# A helical minibinder against a Nitratidesulfovibrio cytoplasmic protein

The target was a cytoplasmic protein from Nitratidesulfovibrio, or possibly one domain of it. Its binding site joined a largely hydrophobic helical surface to a short loop, and the binder was a 68-residue miniprotein. All structures and outcomes described here are computational predictions, untested by experiment.

Target sequence: MHKIVLYAIQGEVSCFVHVMLNALDMHARGWDVRVVVEGQAIKAVPVVAGSGHTMRPLFEKARDAGLFAGACKACASIQRVAEEVEATGLELIGDMGGHPAMGEWIERGYTVITM

Starting binder sequence: QSLPERLSEKLQRESSDLSEENKRLFFAAMAELERFVEENPGTPEGEEGRSVLREQAFFFSVRMSMQQ

Modelled complex:
């Protein structure tokens, strides 16, 4: 059983789309896969989830499959998108001073991949 | 608003609902942007257009694959 956490960090929308594609692929393989969003990728969430964005169905598919563990609370606050991110259905998380610690995932047996 | 920006918005709308008419309009807008890029080599506007072409082609391919 593979246990993977994908950290979406890069701010380009296309990079965030690749994270979701891989999360759905890993999920379809029966792997335990989670997605954490932080860094500049925080801004991609409300963009992709926006009404009329062509990648919104992909986002909804990944979210409705329960693949998002959450989004960085501190990053969302700093970039002033916290309410917008929560409105998409993602939880704001930040057990490490407002940031979601990779070390917690490693201790739980996950391989961390950053994108 | 630059031509690449206007066409980016149009391409987004047309790829969000993949009717036969919208596919036709999508490809027409892609062709218009391709001509713009060819006519504006080595300019910031041309590079913006090239970036939009790549991104929208990728998004379109993802949407097409979801149609199965």
């Amino acid at each position: 059983m593979h246990k993977i956490v994908l950290y979406a960090i890069q701010g380009e929308v296309s990079c965030f789309v690749h994270v979701m594609l891989n999360a759905l692929d890993m999920h379809a393989r029966g792997w335990d896969v989670r997605v954490v969003v932080e860094g500049q990728a925080i801004k991609a969430v409300p963009v992709v989830a926006g009404s009329g964005h062509t990648m919104r169905p992909l986002f909804e598919k990944a979210r409705d499959a329960g693949l998002f563990a959450g989004a960085c609370k501190a990053c969302a606050s700093i970039q002033r998108v916290a309410e917008e991110v929560e409105a998409t259905g993602l939880e704001l998380i930040g057990d490490m001073g407002g940031h979601p610690a990779m070390g917690e995932w490693i201790e739980r047996g996950y391989t961390v991949i950053t994108m | 608003q630059s031509l690449p920006e206007r066409l980016s918005e149009k391409l987004q709308r047309e790829s969000s609902d993949l009717s036969e008419e919208n596919k036709r309009l999508f490809f027409a807008a892609m062709a218009e942007l391709e001509r713009f890029v060819e006519e504006n080599p080595g300019t910031p506007e041309g590079e913006e257009g090239r970036s939009v072409l790549r991104e929208q082609a990728f998004f379109f391919s993802v949407r097409m694959s979801m149609q199965q």

On the target, V13, S14, V17, H18 and L21 formed one helical stretch, and the loop of G52, H53 and T54 led into another bearing M55, P57 and L58. The binder's third helix presented F58, F59, V62, R63 and M66 to this site, while Q12, S15 and S16 of its first helix formed hydrogen bonds with the loop. Each variant was made from the working design, the best found up to that point, and compared with it. All replacements were in the binder.

## The third helix and the hydrophobic surface

The first variant changed V to T at position 62, where valine lay against target L21 and M55. On the matter of this replacement, predicted binding suffered. The variant could not be placed reliably on the target. Threonine has nearly the shape of valine but exchanges a methyl for a hydroxyl, which was probably unwelcome between two nonpolar side chains.

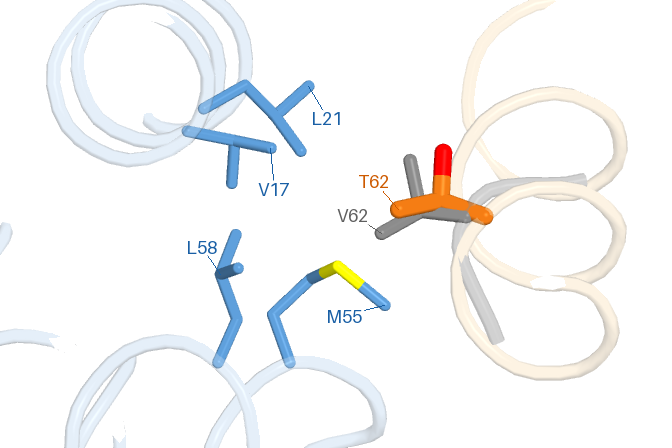
V to T at binder position 62 near target V17, L21, M55 and L58, with the old side chain gray, the new one orange and target residues blue. In every panel, a dashed line is a polar contact in that particular model; some don't hold up in repeat predictions, and the text doesn't count them.

Next came F to Y at position 58, whose ring covered target S14, V17, H18 and L21. This replacement was expected to weaken binding greatly, and no dependable binding mode emerged. The added hydroxyl lengthens the side chain and needs a hydrogen-bond partner when buried, so either crowding or polarity could have been responsible.

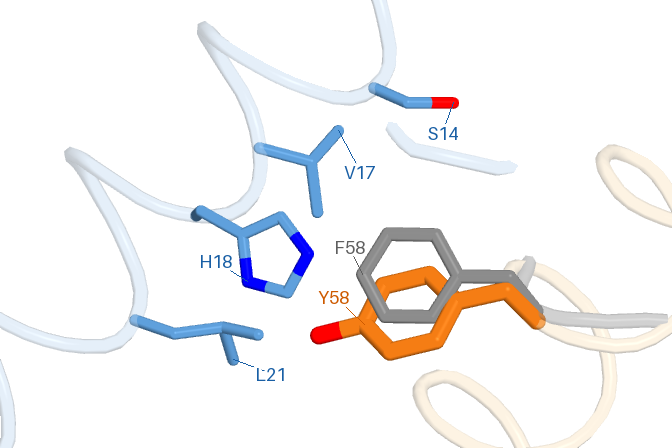
F to Y at position 58, overlaid on the earlier design's pose, with target S14, V17, H18 and L21.

Consider F to T at position 58 together with R to L at position 63. The phenylalanine rested on the target's first helical stretch, while the arginine touched target T54 and M55 and hydrogen-bonded to the T54 backbone. Relative to the working design, predicted affinity was sharply lowered, and the arrangement of the complex was uncertain. Threonine offers much less nonpolar surface and leucine has no side-chain donor, but the two effects could not be separated.

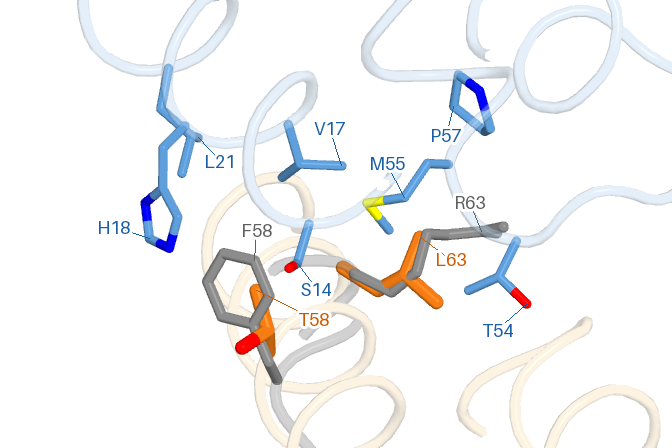
F to T at position 58 and R to L at position 63, with target S14, V17, H18, L21, T54, M55 and P57.

Another variant changed M to G at position 66, where methionine reached target P57 and L58. With glycine in place, the modelled target was engaged far worse than by the working design, in no well-defined orientation. Glycine removes the side chain and also tends to loosen helices, and both may have mattered.

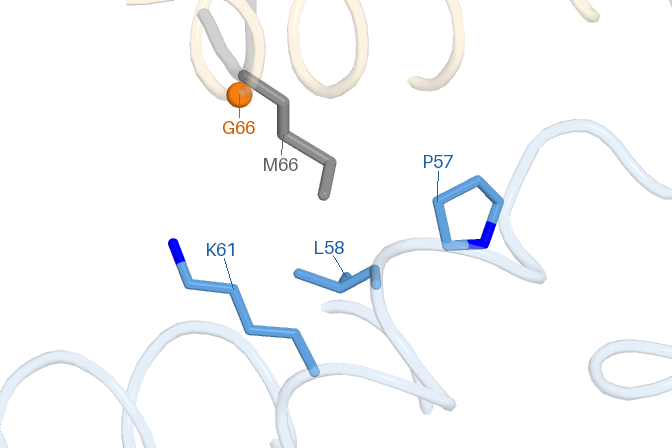
M to G at position 66, superimposed on the earlier design's pose, with target P57, L58 and K61.

The replacement F to W at position 59 altered a residue that bridged target V13, V17, H53, T54 and M55. Once tryptophan was introduced, the design became a much weaker binder in the prediction, with no trustworthy placement. A ring enclosed by both helical stretches and the loop probably had little room to grow into an indole.

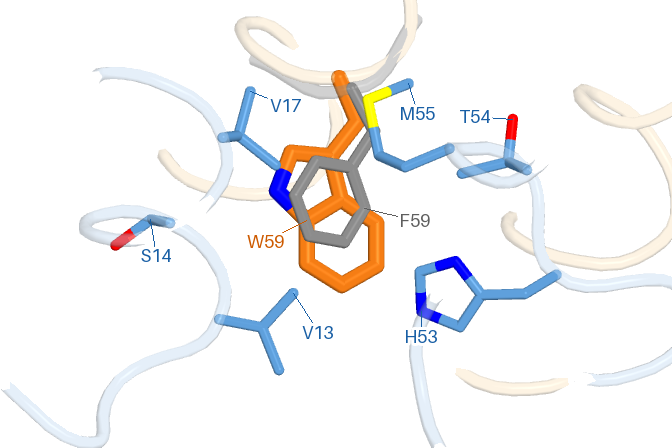
F to W at position 59, with target V13, S14, V17, H53, T54 and M55.

## The rim of the site and its centre

One variant combined S to A at position 15 with E to H at position 55. The serine hydrogen-bonded to target T54 through both backbone and side chain, whereas the glutamate only grazed target V13 and S14. As for this pair, the design was predicted to end up binding far worse, and its position on the target was unresolved. Loss of the serine hydroxyl was a plausible cause, although the histidine could not be cleared.

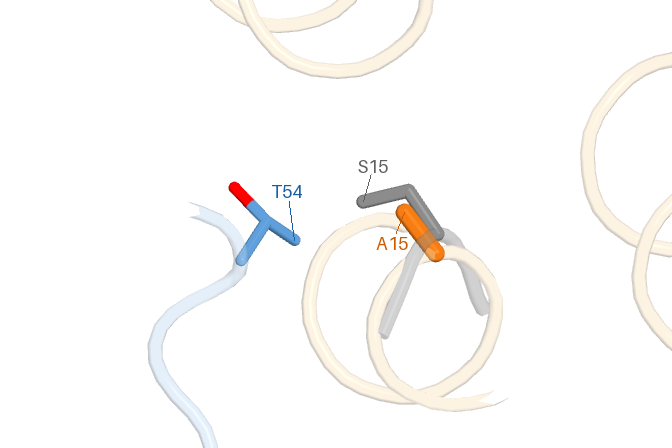
S to A at position 15, with target T54.

E to G at position 55 was then paired with V to A at position 62, altering the glancing contact with target V13 and S14 and the closer one with L21 and M55. Here computed binding suffered severely, and no convincing complex formed in the model. Alanine may have left a hollow in the interface, or glycine may have destabilized the helix.

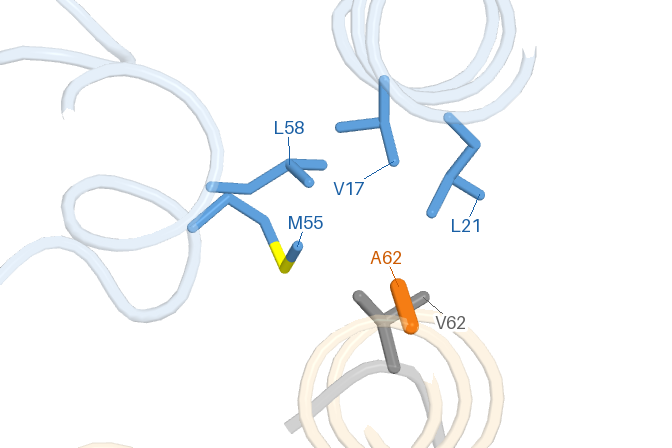
V to A at position 62, with target V17, L21, M55 and L58.

The same two positions next received E to Q at position 55 and V to F at position 62. These replacements were expected to weaken binding greatly, again with the docking left in doubt. Glutamine is a mild substitute for a peripheral glutamate, so crowding by the new ring seemed the likelier explanation, though it was not tested alone.

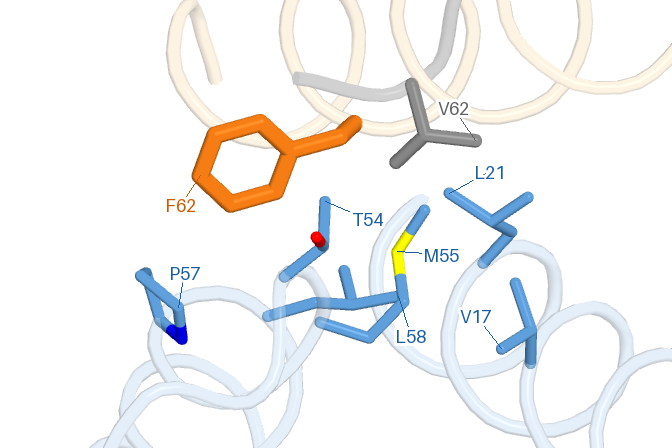
V to F at position 62, with target V17, L21, T54, M55, P57 and L58.

Consider Q to N at position 12, where glutamine leaned against target H53 and T54 and hydrogen-bonded to the T54 backbone. Predicted affinity was neither appreciably raised nor lowered, and the working design was retained. Asparagine still touched H53, and its link to T54 now ran from backbone to backbone. Binder S16 lost its bond to target G52, and binder F59 its contact with H53. The loop apparently tolerated some rearrangement of its partners.

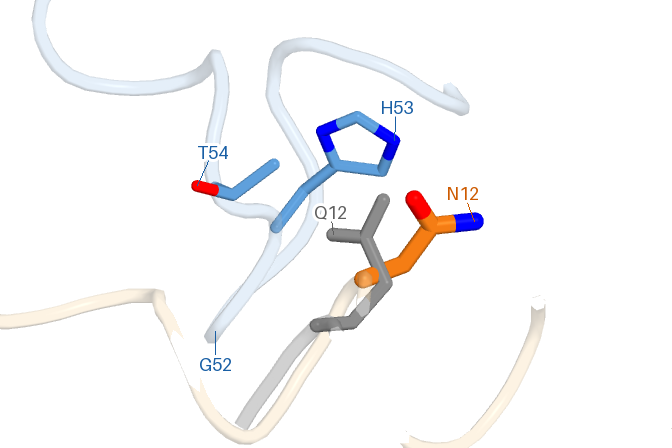
Q to N at position 12, with target G52, H53 and T54.

A further variant joined F to N at position 58 with V to Y at position 62, two residues that together spanned target S14, V17, H18, L21 and M55. With both in place, predicted engagement was far worse, and no reliable geometry was found. A polar amide at one position and a bulky phenol at the other could each have disrupted the nonpolar fit.

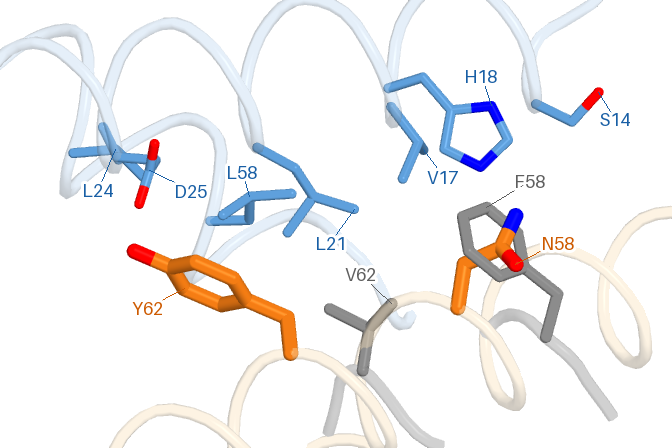
F to N at position 58 and V to Y at position 62, with target S14, V17, H18, L21, L24, D25 and L58.

## The loop around target T54

S to V at position 16 was combined with E to D at position 55. The serine hydrogen-bonded to the backbone of target G52 and T54, and the glutamate brushed V13 and S14. Once these were introduced, the design was modelled as about as tight a binder as before, and it was not adopted. Valine settled against T54, aspartate skimmed S14, and binder F59 exchanged its contact with target H53 for one with S14. New packing may have offset the missing hydrogen bonds.

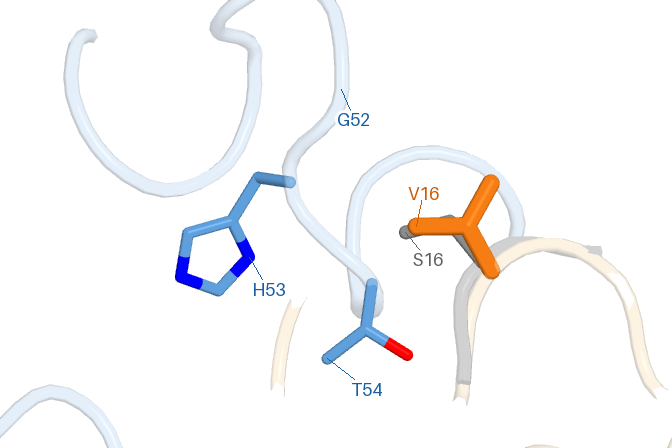
S to V at position 16, with target G52, H53 and T54.

Q to N at position 12, at the contact with target H53 and T54, was also tried with V to A at position 37, a second-helix residue without lasting target contact. As for this combination, predicted binding ended up about where it had been, and the working design stood. Asparagine touched T54 and bonded to its backbone, suggesting that the shorter amide could do much the same job.

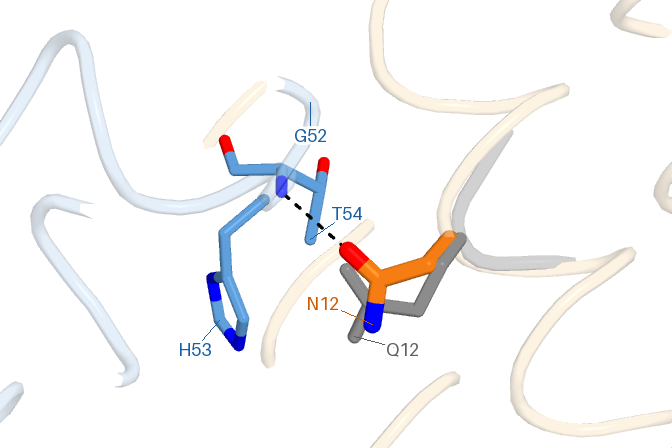
Q to N at position 12, with target G52, H53 and T54.

The next variant carried E to R at position 34, which made no persistent target contact, and R to A at position 63, which met target T54 and M55 and bonded to the T54 backbone. Binding suffered in the prediction. The new arginine stayed clear of the target, and alanine scarcely reached T54 and M55. Binder Q12 traded packing against T54 for additional hydrogen bonds, while binder S15 lost its backbone bond to that residue. The contacts pointed toward position 63, without isolating it.

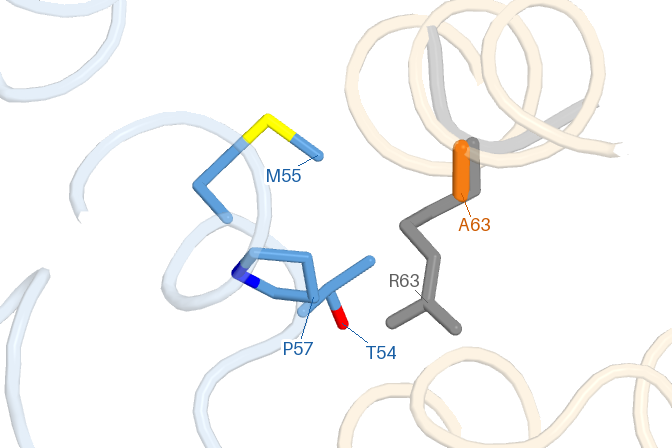
R to A at position 63, with target T54, M55 and P57.

## The third helix and its link to the loop

Another variant changed F to L at position 58, the ring lying over target S14, V17, H18 and L21. This replacement was expected to improve binding, and it was carried into the working design. Leucine kept S14, V17 and H18 but gave up L21. Binder V62 gained contact with target L58, binder S16 gained a bond to T54 while losing the one to G52, and binder R63 no longer packed against T54, though its hydrogen bond remained. A smaller but still hydrophobic side chain perhaps let the helix seat more comfortably.

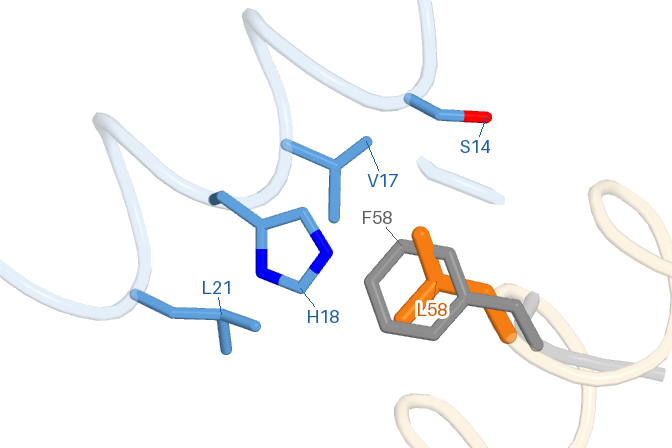
F to L at position 58, with target S14, V17, H18 and L21.

Consider R to A at position 63 alone, where arginine now bonded to the target T54 backbone and lay along M55. Relative to the new working design, computed affinity was lowered. Alanine made only faint contact with either residue. Binder Q12 again exchanged packing for hydrogen bonds to T54, S16 regained its bond to target G52, and S15 lost its backbone bond. The extra bonds apparently did not make up for arginine, which supplied both a long aliphatic stem and a donor.

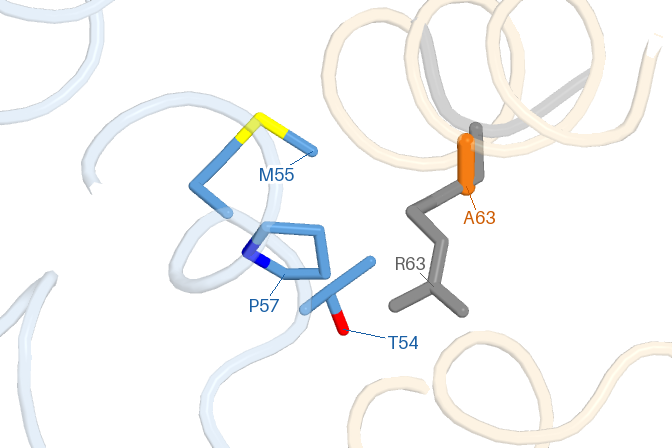
R to A at position 63, with target T54, M55 and P57.

V to I at position 62 altered a side chain now surrounded by target L21, M55 and L58. With isoleucine in place, the target was predicted to be engaged less well. All three contacts persisted, but binder L58 lost touch with target V17 and binder S16 lost a hydrogen bond to T54. One extra carbon may have been enough to push the binder slightly out of its seat.

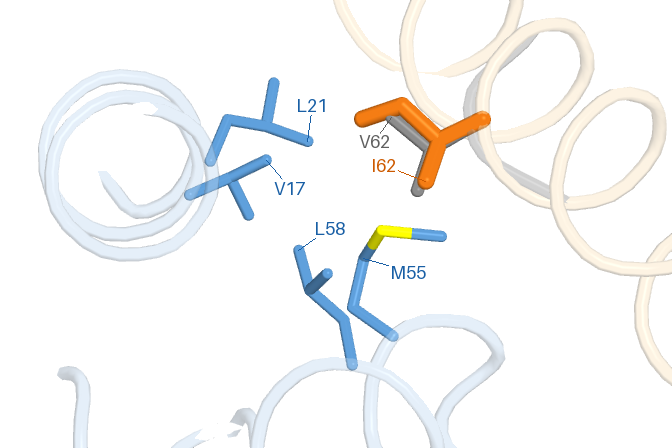
V to I at position 62, with target V17, L21, M55 and L58.

L to T at position 58 changed the leucine resting against target S14, V17 and H18. Once threonine was introduced, the design became a weaker binder in the model. The new side chain only brushed V17 and H18, and was probably too short and polar to cover this patch.

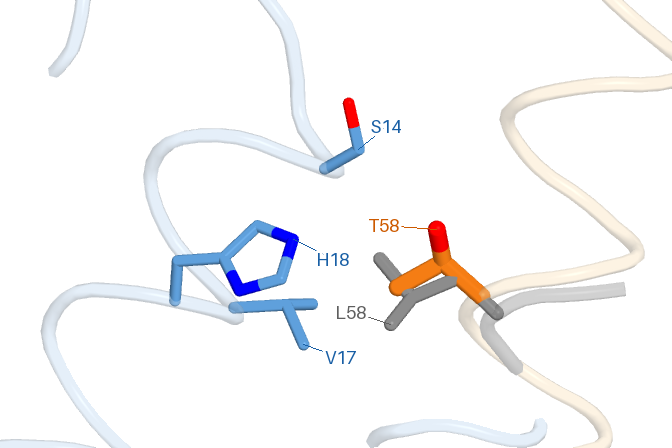
L to T at position 58, with target S14, V17 and H18.

Q to N at position 12 was then combined with Q to H at position 56. The first glutamine touched target T54 and bonded to its backbone, while the second had no consistent target contact. As for this pair, the design was predicted to end up binding better, and both replacements were kept. Asparagine retained the T54 interactions and added a bond to the G52 backbone, and binder R63 gained contact with target P57. Histidine made no steady contact. The added interactions may have helped, but asparagine had been roughly neutral while position 58 held phenylalanine, so neither replacement could be credited alone.

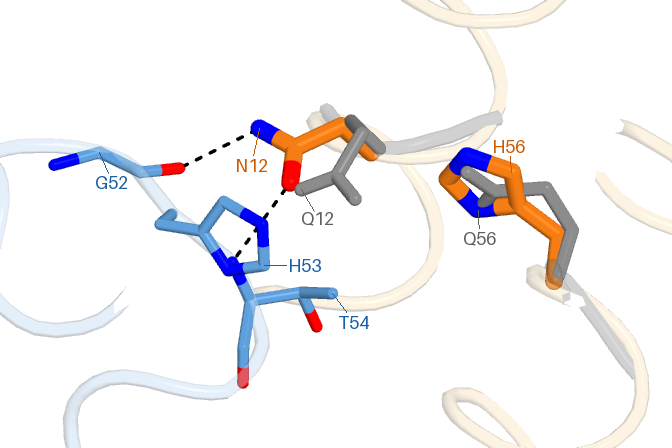
Q to N at position 12 and Q to H at position 56, with target G52, H53 and T54.

## The assembled interface

The best design overall carried Q to N at position 12, Q to H at position 56 and F to L at position 58. It was predicted to bind far better than the starting design, with a confidently modelled interface.

Final binder sequence: QSLPERLSEKLNRESSDLSEENKRLFFAAMAELERFVEENPGTPEGEEGRSVLREHALFFSVRMSMQQ

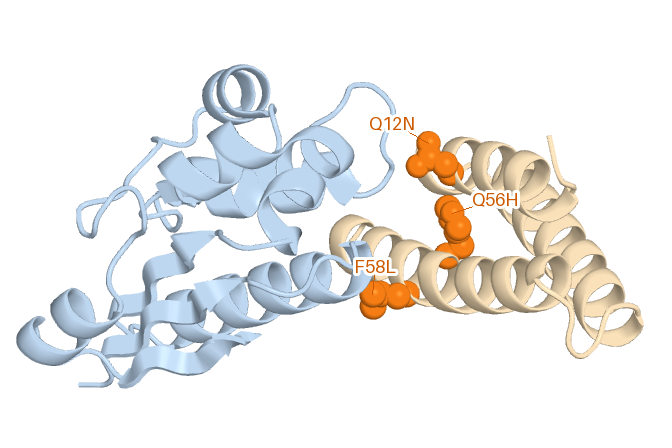
The whole final complex, with the target pale blue, the binder pale orange and side chains that differ from the start as orange spheres.

The predictions favored a closely fitted hydrophobic face on the binder's third helix. Position 58 did best with leucine over target S14, V17 and H18, and position 59 preferred phenylalanine to tryptophan where the helices met the loop. Position 62 preferred valine among target L21, M55 and L58, where even threonine or isoleucine carried a predicted cost. At position 66, methionine against target P57 and L58 was strongly favored over glycine.

At the loop, the predictions favored hydrogen bonds centred on target T54, supplied by arginine at binder position 63, an amide at position 12 and probably serine at position 15, with more latitude at position 16. They argued against added bulk or polar groups in the hydrophobic face, and against cutting back the long side chains at positions 63 and 66.